# Design review: a minibinder for a Runella nucleotidyltransferase family protein

The target is a nucleotidyltransferase family protein from Runella.

Target sequence: MSDSSISSIFTSLNKHHVQFLVVGGMAVAFYGHSRLSTNIAGEITEKPDIDIWYNPNYENYYSLLNAVKDLGKDITFYLNEVNPDPKKSFFKFEFDNYTLDCLPRINAPLKFSESYIRREIFTGNELEIPFISREDLIADKKITGRPKDLSDIAHLL

Starting binder: QRLRDYKAVPIYDDDDRYFFLIIFGSDRLDGGDDDDDRRYRLRLFYYSNDDDDDSRVRLLEEEEFDDDDDTMRVYYRYIDRFRDLLQ

Co-folded model of the target and the binder:
Amino acid sequence: MSDSSISSIFTSLNKHHVQFLVVGGMAVAFYGHSRLSTNIAGEITEKPDIDIWYNPNYENYYSLLNAVKDLGKDITFYLNEVNPDPKKSFFKFEFDNYTLDCLPRINAPLKFSESYIRREIFTGNELEIPFISREDLIADKKITGRPKDLSDIAHLL
Amino acid sequence: QRLRDYKAVPIYDDDDRYFFLIIFGSDRLDGGDDDDDRRYRLRLFYYSNDDDDDSRVRLLEEEEFDDDDDTMRVYYRYIDRFRDLLQ
């Protein structure tokens, strides 16, 4: 098993019982529209970004940190932080084969608890990967409004 | 300059402009021995959603520390300073 494989992060998130939703480009890919990082010539030129929206309460915040610690990240500063605010804590963790972005909120004015009820779940190879509903993904991309987000909306409709 | 591992915290936020603090550590800056010589950097950024500005993110301050306690003290100093500015 490769330590830098995409399945490794989801294995660790499941092991630590992290509450999260895959959002962004990976969520679009679950609905059958891939837009891996490509240049104008259509070549894949960057590591994939994995965007997760995490439930921003204290328990889940530390569960998330422990999950990335198991993947080899130094979380010492965050463990020593007194009174962190999970609702304002955006993380980026770079791995060999992907970048993990952990967001305490998305751009759409949606509550995590409500979106979590509507979640879809990808199940495969003993992994469970919850991801944002199609409706919530569209709502988020409408707020963001970049050209690639508009292209994603057209595919999702 | 692509940042690798970090936590970003918005300190002041209105829809077009905000300040944020980026906290990151490195395994080893020198690439030498396996000494546990961690260094932390704090970067304060200003973000502008102004279409006239080609650079939407500007680095305002950067401090580097060898010690977790110094980093935490500086972090809370920035947080407190910007809380005062929001009053």

Every structure and outcome here is a computed prediction, and none reflects a measured affinity.

## Round 1: positions 5, 6 and 38

Swapping binder Asp5 to Asn, Tyr6 to Leu and Arg38 to Thr puts the design behind in the prediction, relative to its parent, the best design so far.

In the parent, Asp5 and Arg38 form salt bridges with target Lys73 and Asp74, respectively, while Tyr6 lies against target Lys92. The variant cannot be placed reliably. Losing the charge pairs is a plausible cause, though the swaps are not tested separately.

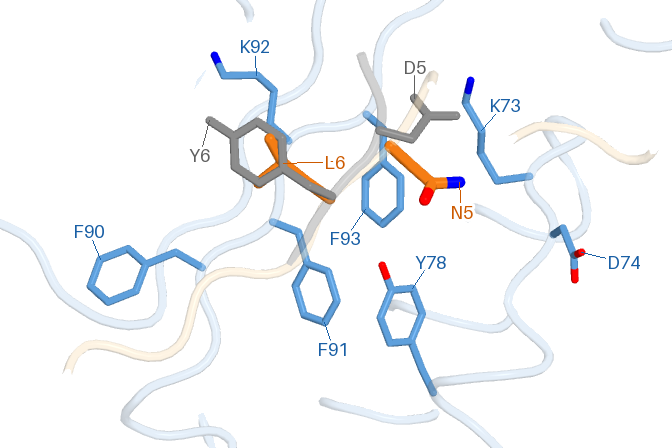
Asp5 to Asn and Tyr6 to Leu near target Lys73 and Lys92, with old side chains gray, new ones orange and target residues blue. Here and below, any dashes link polar atoms that lie close in one sampled model; the description keeps to bonds found in a majority of the models.

## Round 2: positions 8, 75 and 76

With Ala8 to Asn, Tyr75 to Phe and Tyr76 to Trp, the binder comes out behind.

Ala8, in the first strand, pairs backbone to backbone with target Phe90. On the binder's helix, Tyr75 hydrogen-bonds to target Glu81, and Tyr76 to the backbone of target Val82. The variant's position is uncertain; removing the hydroxyls or crowding the strand could be responsible.

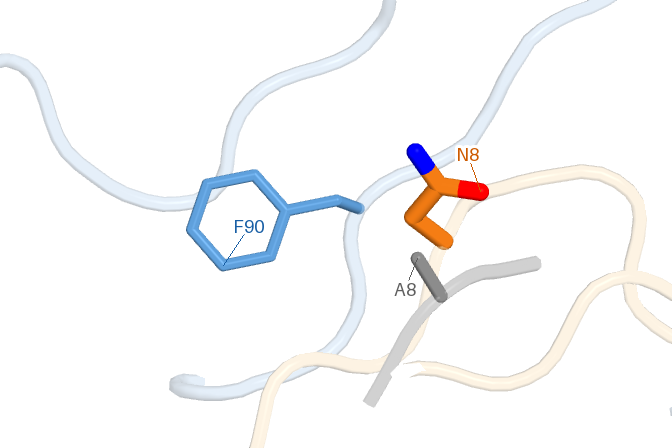
Ala8 to Asn beside target Phe90, overlaid on the parent's pose.

## Round 3: positions 6, 8 and 9

The binder takes Tyr6 to Phe, Ala8 to Gly and Val9 to Thr, and falls behind the parent.

Tyr6 and Ala8 pair with the backbone of target Lys92 and Phe90, while Val9 only grazes target Lys88. No dependable complex emerges. Backbone bonds need no particular side chain, but flexible glycine may loosen the strand that presents them.

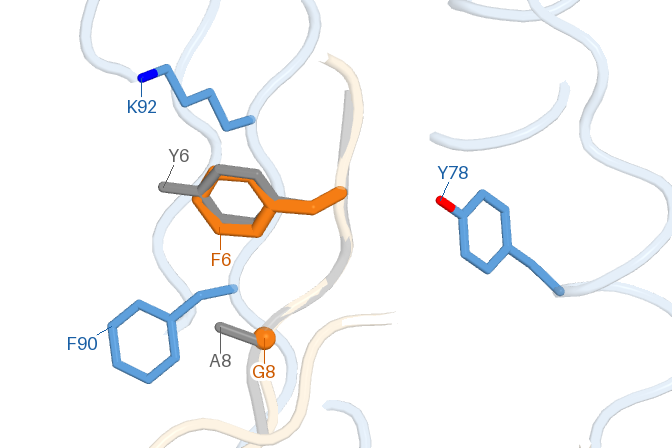
Tyr6 to Phe and Ala8 to Gly near target Tyr78, Phe90 and Lys92.

## Round 4: position 63

Binder Glu63 to Arg comes out ahead in the prediction and is carried forward.

Neither residue at this fourth-strand position keeps steady contact with the target. Elsewhere, binder Phe45 now meets target Leu157, and binder Tyr47 meets target Pro147 and Ile153. The charge reversal may act indirectly, but the contacts do not show how.

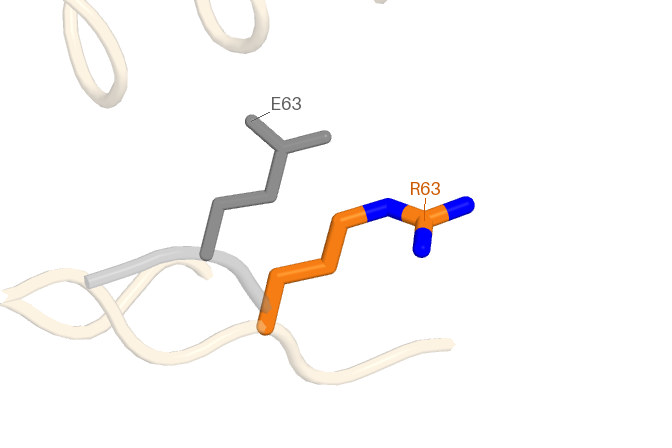
Glu63 to Arg, with no target residue near enough to draw.

## Round 5: positions 2, 6 and 8

Arg2 to Glu, Tyr6 to Lys and Ala8 to His together leave the binder far behind.

In this parent, Arg2 forms a salt bridge with target Glu94, Tyr6 rests on target Lys92 and Ala154, and Ala8 touches target Leu150. The variant has no convincing placement. Repulsion is a reasonable suspect, since glutamate would face Glu94 and lysine would face Lys92. Histidine may also be too bulky.

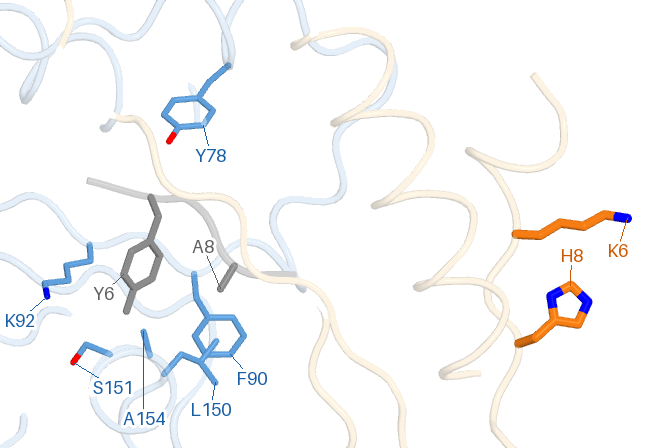
Tyr6 to Lys and Ala8 to His, overlaid on the parent's pose near target Phe90, Lys92 and Leu150.

## Round 6: positions 6, 21 and 76

Changing binder Tyr6 to Glu, Leu21 to Ile and Tyr76 to Leu sets the design far behind.

The parent's Tyr6 packs along target Lys92, its Tyr76 touches and hydrogen-bonds to target Val82, and its Leu21 barely reaches target Ile153. The new contacts are unresolved. Losing the tyrosines probably matters more than the conservative swap at the margin.

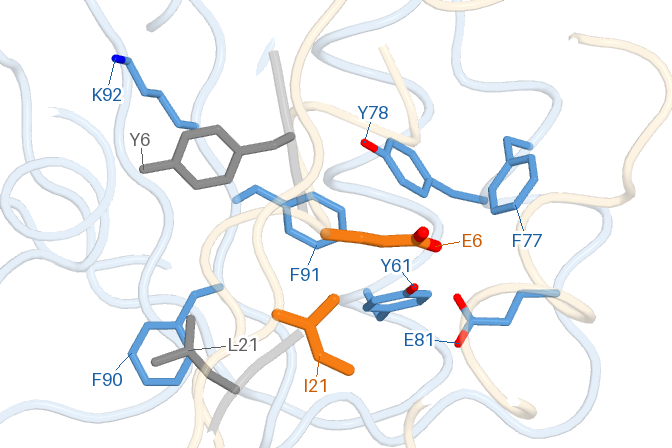
Tyr6 to Glu and Leu21 to Ile on the parent's pose, with target Tyr78, Phe90 and Lys92.

## Round 7: positions 23, 68 and 75

A binder carrying Ile23 to His, Asp68 to Ser and Tyr75 to Ser comes out far behind.

Ile23 only brushes target Ala154, whereas Asp68 and Tyr75 seat the helix against target Phe77 and Glu81. The variant's fit remains uncertain. Serines may be too short to keep those contacts, and a polar histidine could disturb the binder's own packing.

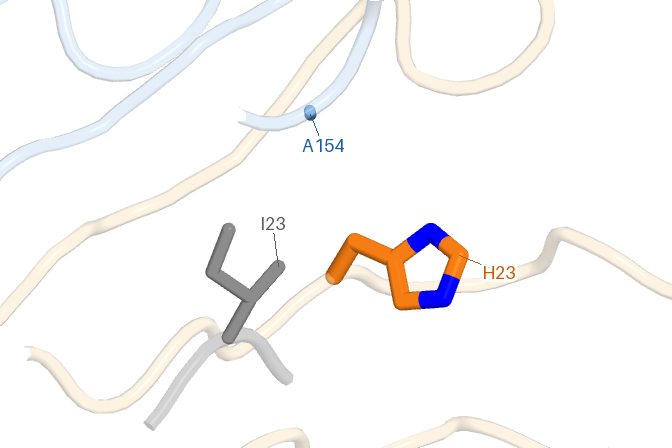
Ile23 to His near target Ala154, overlaid on the parent's pose.

## Round 8: position 24

Swapping binder Phe24 to Val moves the design ahead, and it joins Arg63 in the parent.

Like phenylalanine, valine at this second-strand position lies against target Phe77, but its backbone also hydrogen-bonds to target Tyr78. Binder Tyr75 now reaches Phe77 too. A smaller, strand-favoring side chain may allow a closer fit, even though binder Arg4 ends up near the similarly charged target Lys47.

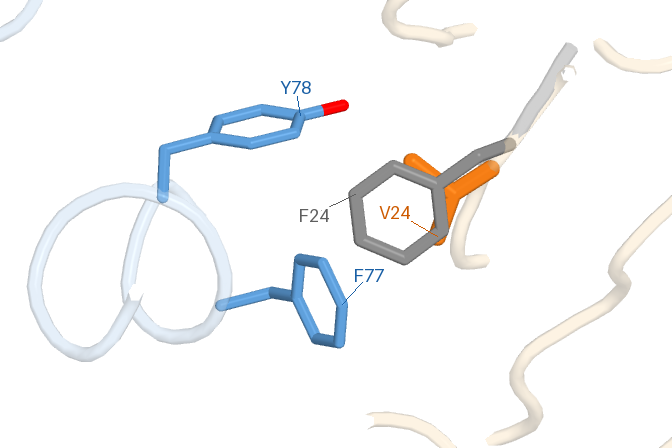
Phe24 to Val beside target Phe77 and Tyr78.

## Round 9: position 72

On its own, binder Met72 to Lys lands far behind in the prediction.

Methionine extends from the helix to nestle against target Phe77, Asn80 and Glu81. With lysine, no trustworthy arrangement is found. Despite the nearby glutamate, this spot seems to suit a nonpolar chain, perhaps because partly burying a charge is costly.

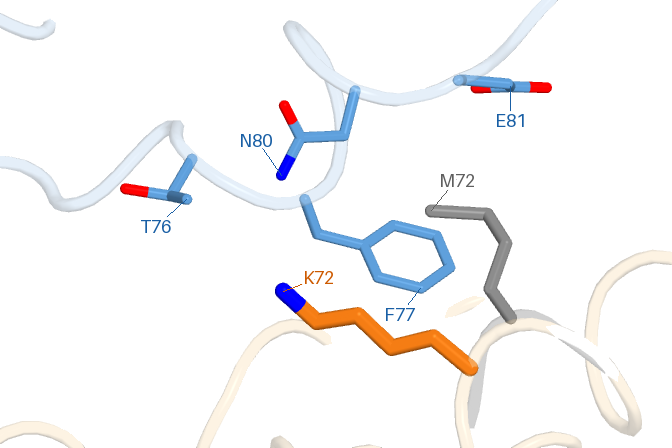
Met72 to Lys on the parent's pose, among target Phe77, Asn80 and Glu81.

## Round 10: position 75

The prediction puts binder Tyr75 to Glu far behind the parent.

Tyrosine rests on target Phe77 and Glu81 and hydrogen-bonds to the latter. Glutamate instead brings a negative charge beside Glu81, and the binder shifts. Its Ile23 takes over Val24's contacts with target Phe77 and Tyr78, and its Tyr12 loses a hydrogen bond to target Arg105. Repulsion and the missing ring probably both contribute.

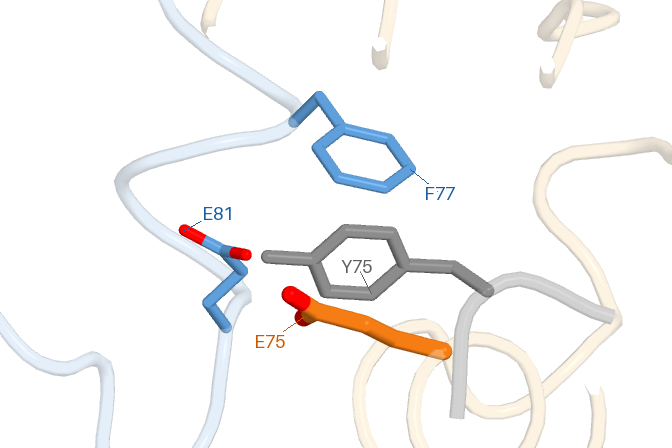
Tyr75 to Glu beside target Phe77 and Glu81.

## Round 11: position 10

Binder Pro10 to Phe comes out far behind.

Proline sits in the first strand against target Lys88 and Phe90, while the phenylalanine variant cannot be positioned with confidence. The large ring may not fit, or the strand may depend on proline's restricted backbone.

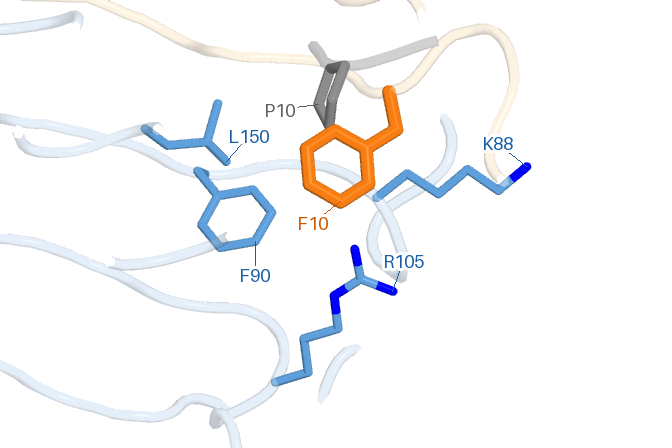
Pro10 to Phe with target Lys88, Phe90, Arg105 and Leu150.

## Round 12: position 7

Changing binder Lys7 to Glu drops the design far behind.

Lysine packs among target Tyr78, Ser89 and Phe91, hydrogen-bonds to Tyr61 and Ser89, and forms a salt bridge with Glu81. Its backbone also bonds to Tyr78. No clear binding mode remains with glutamate, likely because it is shorter and would repel Glu81.

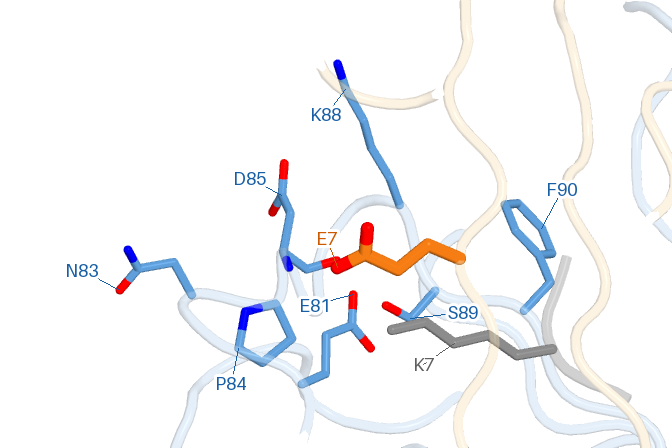
Lys7 to Glu on the parent's pose, near target Glu81, Asp85 and Ser89.

## Round 13: positions 5, 8 and 18

With Asp5 to Met, Ala8 to Gly and Tyr18 to Val, the binder finishes far behind its parent.

Asp5 pairs with target Lys73, touches Phe93 and hydrogen-bonds to the backbone of Glu94. Ala8 pairs with target Phe90, while Tyr18, in a loop, has no lasting contact. The variant's placement is unreliable, plausibly reflecting the lost carboxylate and a floppier strand.

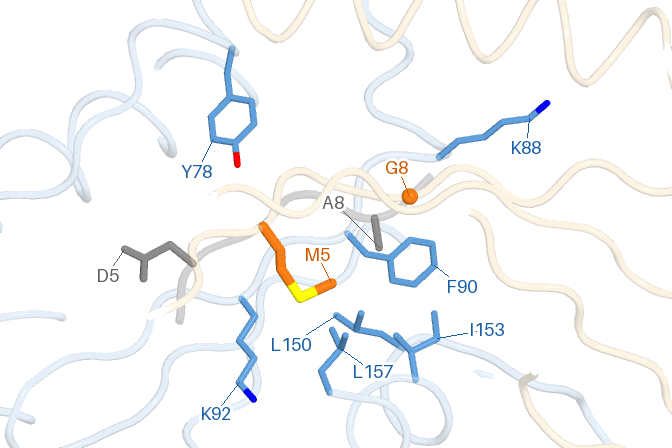
Asp5 to Met and Ala8 to Gly on the parent's pose, with target Tyr78, Phe90 and Lys92.

## Round 14: positions 5, 47 and 75

Binder swaps Asp5 to Gly, Tyr47 to Phe and Tyr75 to Phe come out far behind together.

Glycine gives up the salt bridge to target Lys73 and only skims the surface. The binder shifts, and its Arg4 leaves target Glu94. Both phenylalanines keep the tyrosines' packing, although Phe75 cannot hydrogen-bond to target Glu81. The contacts point toward Asp5 without isolating its role.

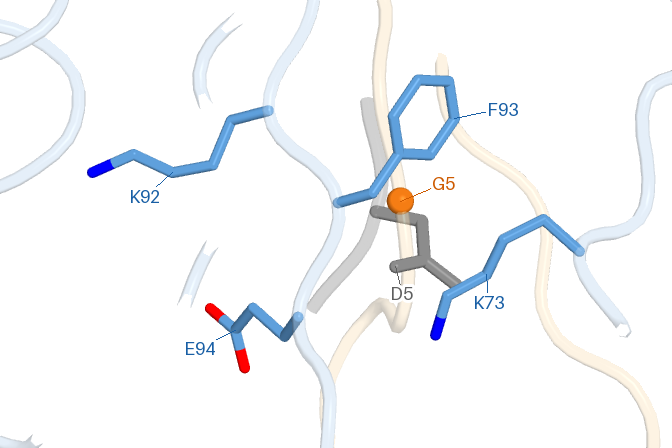
Asp5 to Gly near target Lys73, Phe93 and Glu94.

## Round 15: positions 19, 40 and 47

With Phe19 to Val, Tyr40 to Thr and Tyr47 to His, the binder comes out far ahead, and all three swaps are kept.

In the parent's strands, Phe19 grazes target Lys148, Tyr40 rests on target Phe77 and Tyr47 on target Ile153. None of the replacements holds a steady contact. Instead, binder Tyr12 trades its bond to target Arg105 for packing on Lys88, binder Asp16 forms a salt bridge with Arg105, and binder Tyr18 meets target Pro147. Binder Tyr76 loses its bond to target Val82. Trimming bulky rings may let the loop carrying Asp16 and Tyr18 settle, but no single swap can be credited.

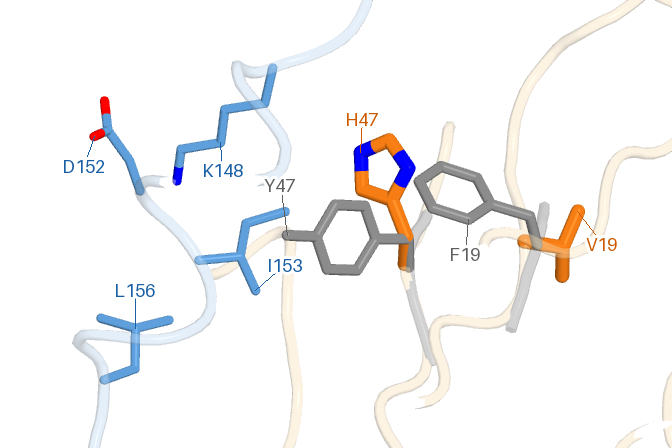
Tyr47 to His and Phe19 to Val near target Lys148, Ile153 and Leu156.

## The resulting design

The best design overall comes from round 15 and is far ahead of the start in the prediction, with a confidently modelled interface. It carries Phe19 to Val, Phe24 to Val, Tyr40 to Thr, Tyr47 to His and Glu63 to Arg.

Final binder: QRLRDYKAVPIYDDDDRYVFLIIVGSDRLDGGDDDDDRRTRLRLFYHSNDDDDDSRVRLLEEREFDDDDDTMRVYYRYIDRFRDLLQ

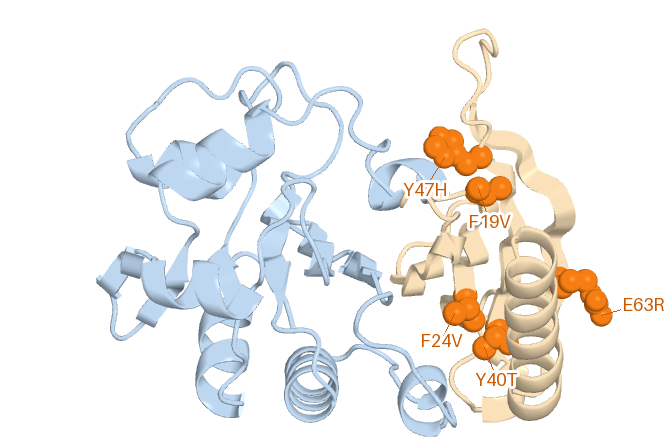
The final complex, with the target pale blue, the binder pale orange and side chains that differ from the start as orange spheres.

## What this target wants

The predictions favor a binder strand, around positions 4 to 8, paired with the target backbone from Phe90 to Glu94. Single swaps support a long, positive Lys7 facing target Glu81 and a compact Pro10 against target Phe90. Combined swaps suggest, less firmly, keeping an acidic Asp5 for target Lys73, an aromatic Tyr6 along target Lys92 and a small Ala8.

Around target Phe77 and Glu81, the predictions favor a nonpolar binder Met72, a Tyr75 that both packs and hydrogen-bonds, and valine over phenylalanine at 24. At the periphery they favor Arg63 and, as a set, the smaller Val19, Thr40 and His47, apparently for indirect reasons.

They disfavor glutamate at binder positions 7 and 75, lysine at 72, a bulky ring at 10 and, more tentatively, glycine in the pairing strand.